Side-chain replacements in a nanobody against a VRR-NUC domain-containing protein

The target is a VRR-NUC domain-containing protein, with the sequence: MTTPEGQNTLFLKQACKKLGITAFKLGFEGTVGAPDWLLMRDGRHILIELKAKKGRLSPQQQRMIRTLEDEGAFEVFVCHDTDSIKTAICWGLFGGVNVTRDL

The starting nanobody, numbered sequentially like the target, is: QVQLQESGGGLVQAGGSLRLSCTTSGRGSGRLHVSWFRQAPGEEREFVGAILRTRGRTYYADSVKGRFTISRDNAKNTFYLQMNSLKTEDTAVYYCAAQQFIVNLAKPEAMDYWGQGTQVTVSS

A model of the two together, with the target as the first chain:
Amino acid sequence: MTTPEGQNTLFLKQACKKLGITAFKLGFEGTVGAPDWLLMRDGRHILIELKAKKGRLSPQQQRMIRTLEDEGAFEVFVCHDTDSIKTAICWGLFGGVNVTRDL
Amino acid sequence: QVQLQESGGGLVQAGGSLRLSCTTSGRGSGRLHVSWFRQAPGEEREFVGAILRTRGRTYYADSVKGRFTISRDNAKNTFYLQMNSLKTEDTAVYYCAAQQFIVNLAKPEAMDYWGQGTQVTVSS
Repeated sequence: MTTPEGQNTLFLKQACKKLGITAFKLGFEGTVGAPDWLLMRDGRHILIELKAKKGRLSPQQQRMIRTLEDEGAFEVFVCHDTDSIKTAICWGLFGGVNVTRDL
Repeated sequence: QVQLQESGGGLVQAGGSLRLSCTTSGRGSGRLHVSWFRQAPGEEREFVGAILRTRGRTYYADSVKGRFTISRDNAKNTFYLQMNSLKTEDTAVYYCAAQQFIVNLAKPEAMDYWGQGTQVTVSS
């Protein structure tokens, strides 16, 4: 009885464990709209917002992502499925090398 | 509201170079992540490369790595695709496309905005 976002969360956690990526679930105390995950490896970092396949960003999420990009230079990937999670990991943490073929 | 306009296409001999421009305008145009795609006759649109707004990180399809370079000029709201060592198989209509939030920079379906395209023809 796992939601689509729950299935994406499980995939993300398993991929990070296999690939040696440090992953933290995020929440910003007193603020709504934080991206769901911080992923880090070898001096690189990205943020992941997990959405259901047809899910849309709320206005609060859009504002938070823009703030993180503008003020923190964070790269925030909006992921709707395992393929987009793989793309975010490969591009964001591995310079575009496809490290996710065996996942 | 956001508009993208490609320019710089044309005819060039194999081995030559060409620089395409993608000028952005309209509300929200300062917050774009830009991808380049190309489409040869009878083919599907193919991802060429992308540049993220934040820190300007770039990504390239394997077929163009080492030959093509994407850059941006924030003051001019313009993105560039520098194409070197051109081959006849690079002949295509080239499109710039953009999304405001990074969903998938290589998927045409994820793009929020498209330019009209510019023809690049590489002759032998």

All structures and binding effects described here are computed predictions, not experimental measurements.

The first step makes two replacements in the nanobody, R31Q in CDR1 and L105F in CDR3. Against the starting design, the pair is predicted to tie on binding. Q31 gives up a salt bridge to target D70, but it hydrogen-bonds to target R66, where the arginine brought two positive charges together. F105 keeps the leucine's contact with target W91 and also reaches F77. Gains and losses may cancel, and the starting sequence remains the working design.

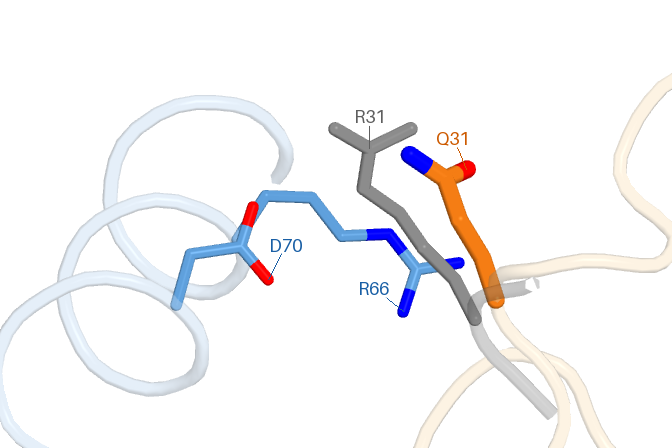
R31Q beside target R66 and D70, with the old side chain in gray, the new one in orange and target residues in blue. The close-ups each come from a single predicted structure, whose polar contacts are dashed; the text follows the consensus of the predictions, so the two can differ.

R55Y, in CDR2, seems to hurt predicted binding. The arginine forms a salt bridge with target E75 and a hydrogen bond to the backbone of target A73. The tyrosine still rests against A73 but makes neither bond, and nanobody L105 loses contact with target W91. In this setting, the ring apparently offers too little in exchange. R55 stays.

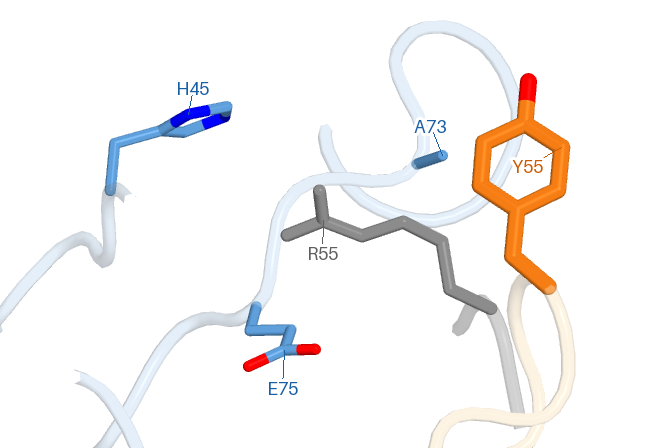
R55Y with target H45, A73 and E75.

The modeled complex suggests that T54Y, also in CDR2, loosens binding relative to the working design. The threonine sits among target E69, A73 and F74. The tyrosine leaves F74 and hydrogen-bonds to target D70, while nanobody R53 loses its salt bridge to E69 and nanobody Q100 its hydrogen bond to target R66. The ring may be too large to fit without disturbing its neighbors, and it is not kept.

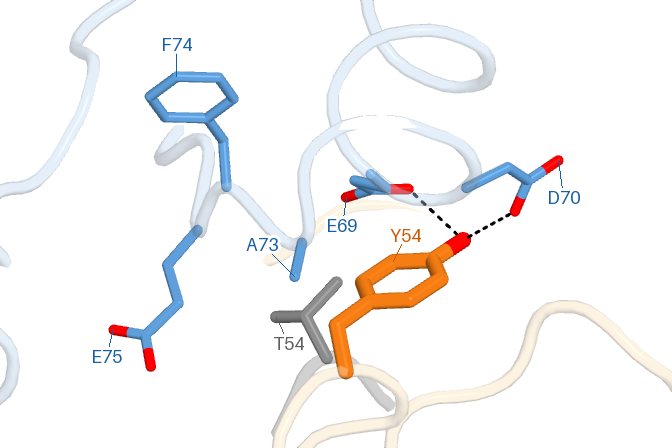
T54Y among target E69, D70, A73, F74 and E75.

Against the working design, F101D in CDR3 is expected to lose on binding. The phenylalanine lies against target L57 and the helical residues Q62, I65 and R66. Aspartate only grazes target L57, I65 and V78. A short, charged side chain is probably a poor cover for this largely nonpolar surface, and F101 is retained.

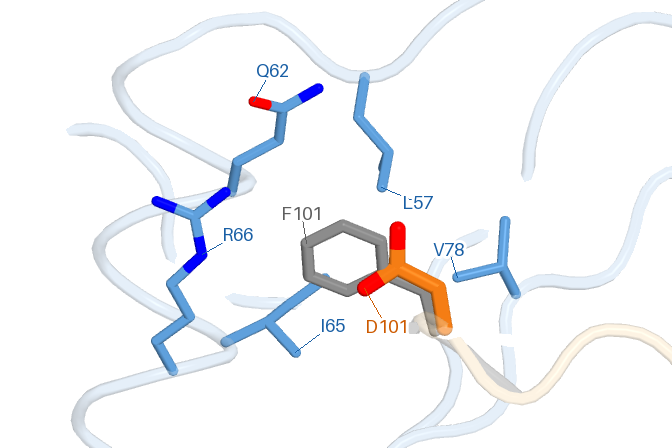
F101D with target L57, Q62, I65, R66 and V78.

A106V, further along CDR3, appears binding-neutral in the prediction. Alanine and valine both touch target W91, and the added methyl groups find no new partner. The working design keeps its alanine.

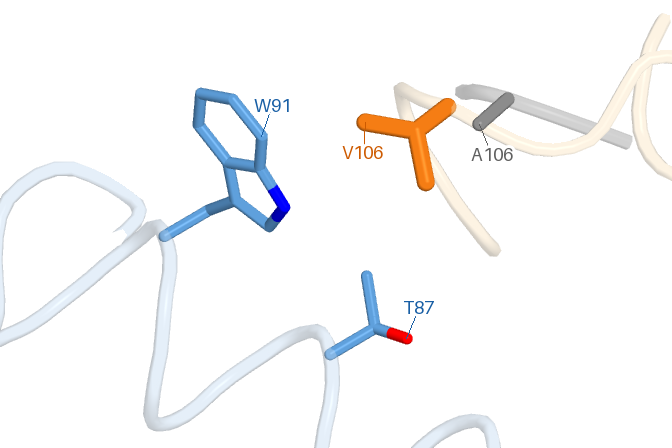
A106V near target T87 and W91.

The model suggests that Y59T in CDR2 leaves binding about the same. Threonine preserves the contact with target W91 but loses the tyrosine's hydrogen bond to that residue's backbone. Meanwhile, nanobody R57 shifts its own hydrogen bond from the backbone of target G92 to that of W91, which may compensate. The replacement is not carried forward.

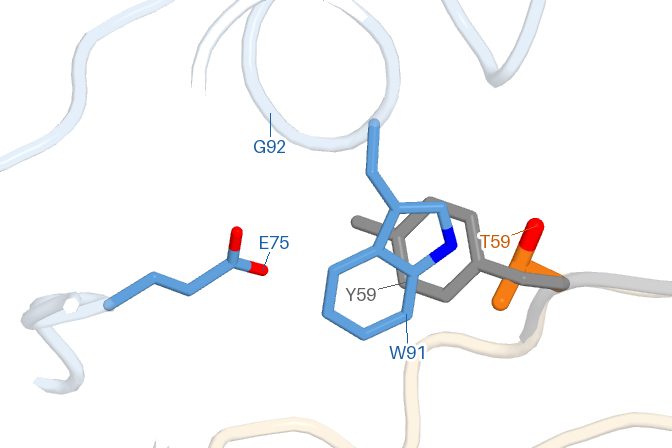
Y59T with target E75, W91 and G92.

Compared with the working design, T54V is predicted to win on binding. Valine has nearly the shape of threonine, with a methyl group in place of the hydroxyl. It stays against target E69 and A73 and trades F74 for E75, while nanobody R57 gains a hydrogen bond to the backbone of target W91. The site seems to suit a compact nonpolar group, which can lie against alanine and the carbon stems of the glutamates. V54 enters the working design.

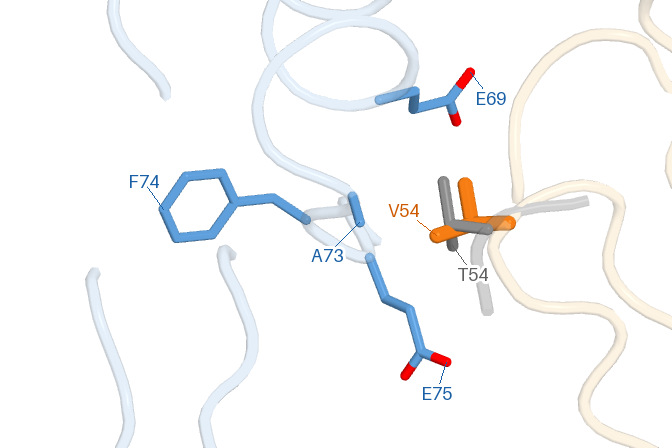
T54V among target E69, A73, F74 and E75.

F101Y seems to hurt computed binding. The tyrosine ring still meets target L57, Q62 and I65, but the phenylalanine's contact with target R66 is gone. Since the two side chains differ only by a hydroxyl, that group probably shifts the ring or is costly to remove from water. F101 stays.

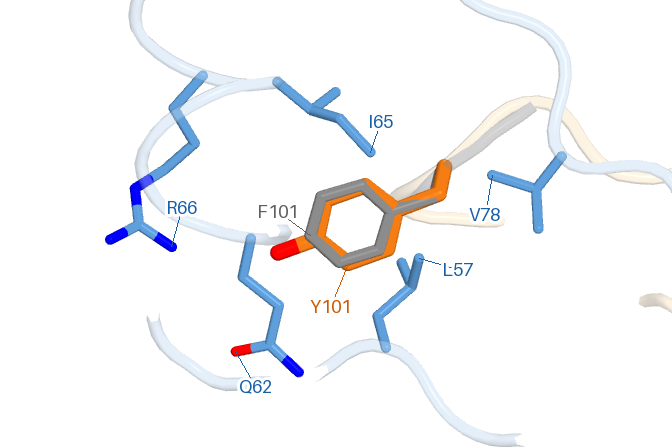
F101Y with target L57, Q62, I65, R66 and V78.

The modeled complex suggests that R53L in CDR2 and V103T in CDR3, made together, do not appreciably change binding. Leucine gives up the arginine's salt bridges to target E69 and D70 and only brushes E69. Threonine settles against target V78, which the valine merely skims. Nanobody R31 picks up a salt bridge to E69, perhaps covering for the missing charge. Neither replacement is kept.

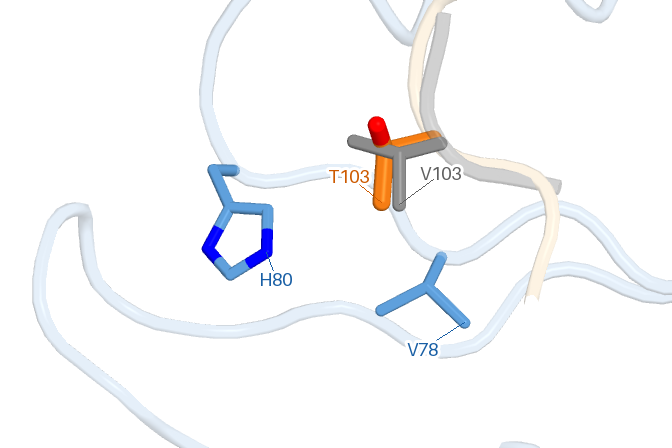
V103T beside target V78 and H80.

Against the working design, I102D in CDR3 is predicted to lose on binding by a wide margin. The isoleucine lies over V76 and F77 on a target strand, and its backbone hydrogen-bonds to the backbone of target V78. Aspartate retains only a faint touch on V78. A carboxylate is costly to bury against nonpolar residues, and it probably pulls the main chain out of its pairing as well. I102 remains.

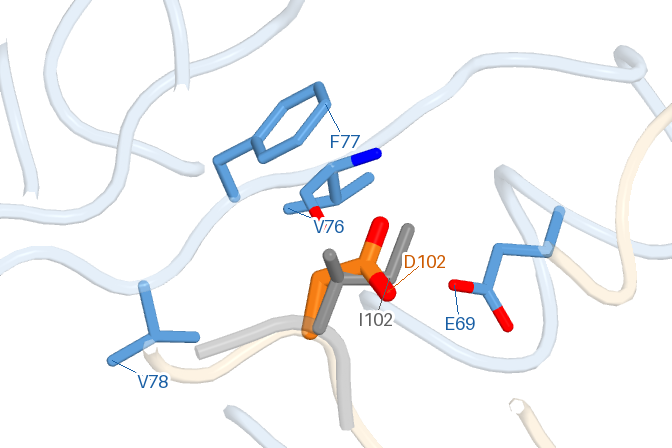
I102D with target E69, V76, F77 and V78.

H33D, in CDR1, appears to weaken predicted binding. The histidine hydrogen-bonds to target E69, whereas aspartate makes no lasting contact with the target. Repulsion between the acidic side chains may add to the cost of the lost bond. The working design keeps H33.

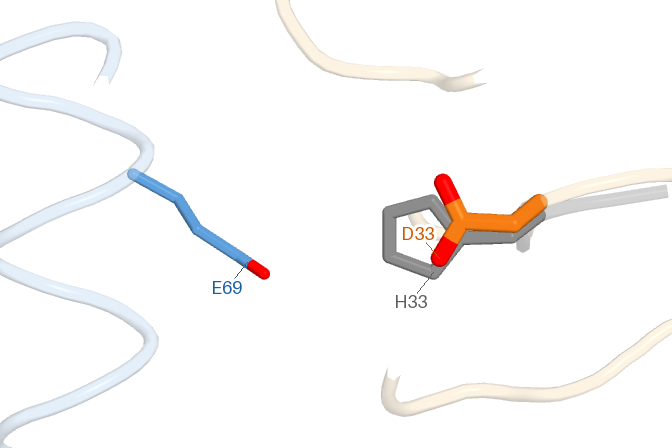
H33D and target E69.

The model suggests that A50G in CDR2, combined with F101Y, loosens binding. Glycine removes the methyl group that touches target W91, and the tyrosine again loses target R66. F101Y is unfavorable alone, so this step says little about the separate effect of A50G. Both are set aside.

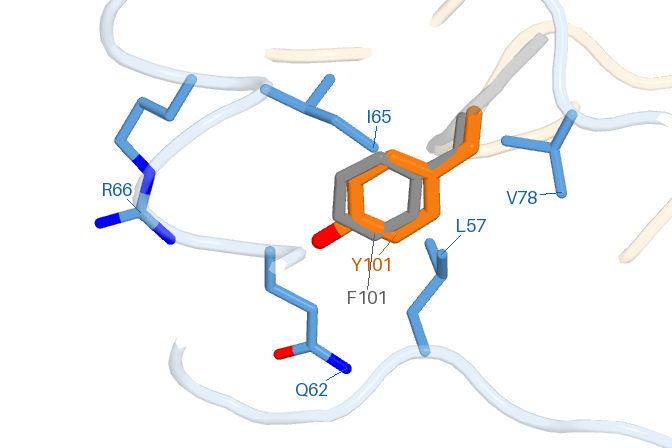
F101Y, made alongside A50G, with target L57, Q62, I65, R66 and V78.

Set against the working design, R55G is expected to lose on binding. In this model the arginine leans on target A73. Glycine has no stable contact, and neighboring nanobody V54 parts from target E75. Removing the side chain probably costs both contact surface and loop rigidity, and the replacement is dropped.

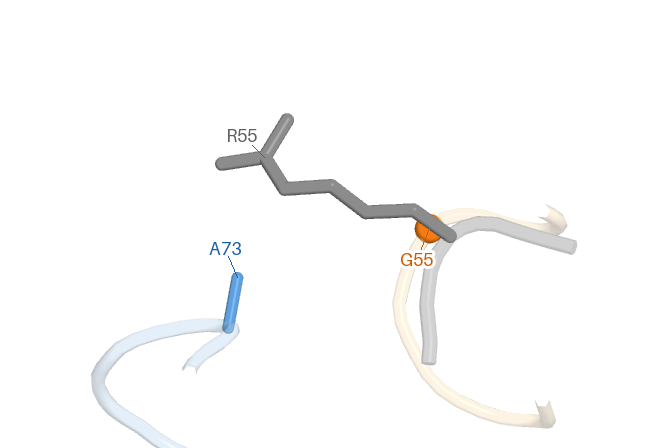
R55G beside target A73.

L105R seems to hurt predicted binding severely. Arginine reaches target W91, as leucine does, but the interface shifts around it. Nanobody R55, R57 and I102 lose their packing against target A73, E75 and V76 respectively, while nanobody L52 gains contact with target W91 and nanobody Y59 with target G95. The contacts at position 105 do not explain so large a loss, although a charge held in a nonpolar patch is a plausible cause. L105 stays.

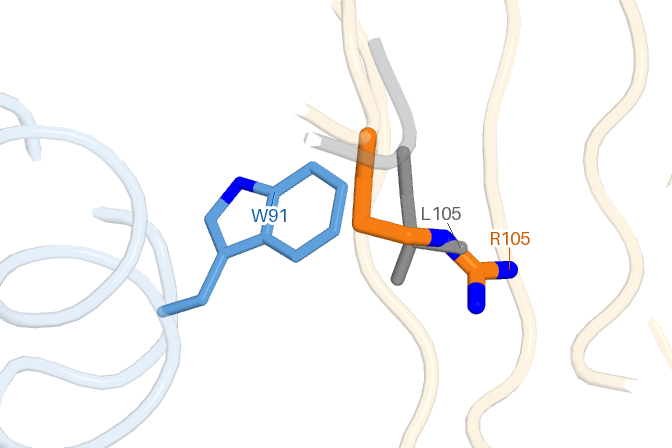
L105R beside target W91.

The modeled complex suggests that V54I tightens binding relative to the working design. Isoleucine keeps the valine's contacts with target E69, A73 and E75 and adds F74, although nanobody R55 no longer rests on A73. The extra carbon appears to fill the site more completely without the bulk of a tyrosine. I54 is carried forward.

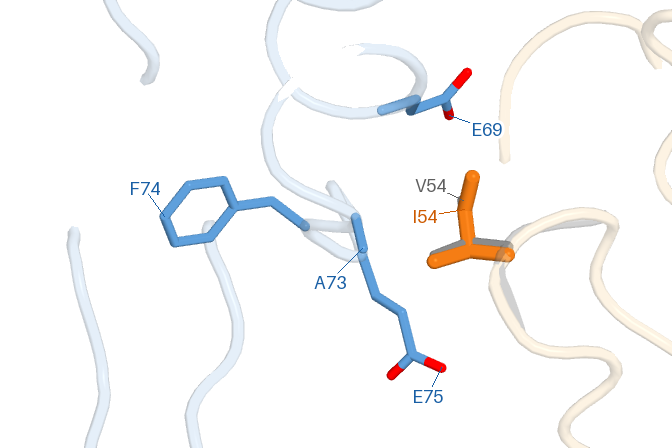
V54I among target E69, A73, F74 and E75.

Against the working design, R55Y together with A106P is predicted to win on binding. Here R55 has a salt bridge to target E75 and a hydrogen bond to the backbone of target A73. The tyrosine gives up the salt bridge, but this time it keeps the hydrogen bond and lies against both residues. Proline fits against target T87 and W91, where the alanine now only grazes W91, and it may also stiffen CDR3. Elsewhere, nanobody A50 and Y59 gain interactions with W91, while nanobody H33 loses its hydrogen bond to target E69.

The earlier loss with R55Y alone makes it tempting to credit the proline. Position 54 has changed since then, however, and A106P is not tested alone, so the gain belongs to the pair. Both join the working design.

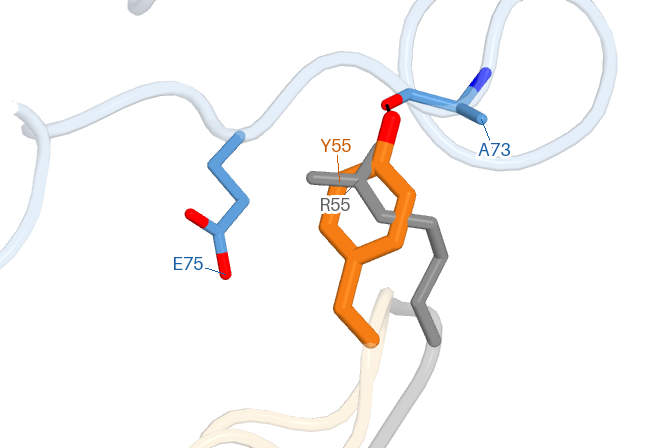
R55Y, made alongside A106P, with target A73 and E75.

Y55R with Y59F appears binding-neutral in the prediction. Arginine restores the salt bridge to target E75 and keeps the hydrogen bond to target A73. Phenylalanine stays against target W91 but, lacking a hydroxyl, loses the bond to its backbone, along with contact to target G95 and G96. The replacements may offset each other, or each may matter little. The working design is unchanged.

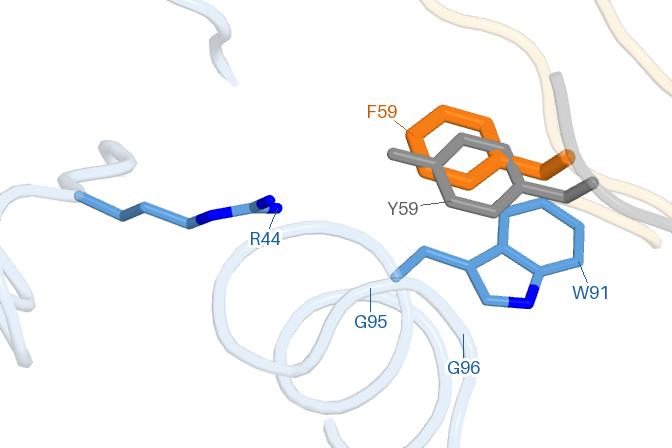
Y59F with target R44, W91, G95 and G96.

The best design of the series thus carries T54I, R55Y and A106P. Its predicted binding is far better than that of the start, and its interface is modeled with confidence. Its sequence is: QVQLQESGGGLVQAGGSLRLSCTTSGRGSGRLHVSWFRQAPGEEREFVGAILRIYGRTYYADSVKGRFTISRDNAKNTFYLQMNSLKTEDTAVYYCAAQQFIVNLPKPEAMDYWGQGTQVTVSS

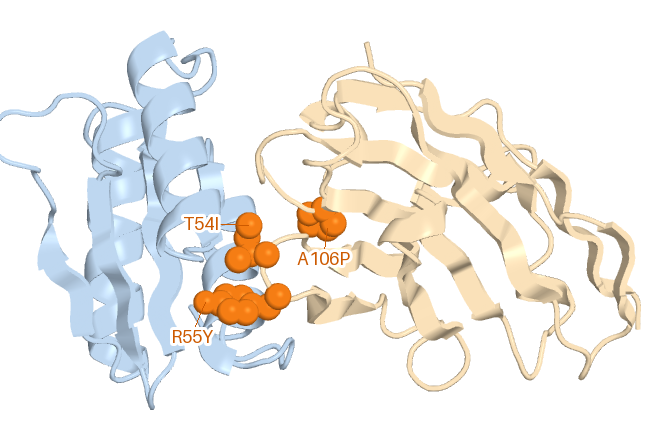
The whole final complex, with the target in pale blue, the nanobody in pale orange and the side chains that differ from the start as orange spheres.

Against this target, the predictions favor nonpolar side chains at the main CDR3 contacts. Nanobody F101 covers target L57 and the helix bearing I65, and it does better than either aspartate or tyrosine. Nanobody I102 lies along the target strand from V76 to V78 and pairs with its backbone, while nanobody L105 and P106 meet target W91. Charge is the chief thing to avoid here, since I102D and L105R give the largest predicted losses.

In CDR2, the predictions favor a branched aliphatic residue at position 54, with isoleucine ahead of valine, valine ahead of threonine, and tyrosine behind them all. Position 55 needs a side chain that reaches target A73. Glycine falls short, and whether tyrosine serves as well as arginine appears to depend on the rest of the design. Position 59 seems more tolerant, with every residue tried still touching target W91. Around the target's acidic E69 and D70, the best model places nanobody R31 and R53 in salt bridges, and the predictions favor keeping histidine at nanobody position 33 over adding another negative charge.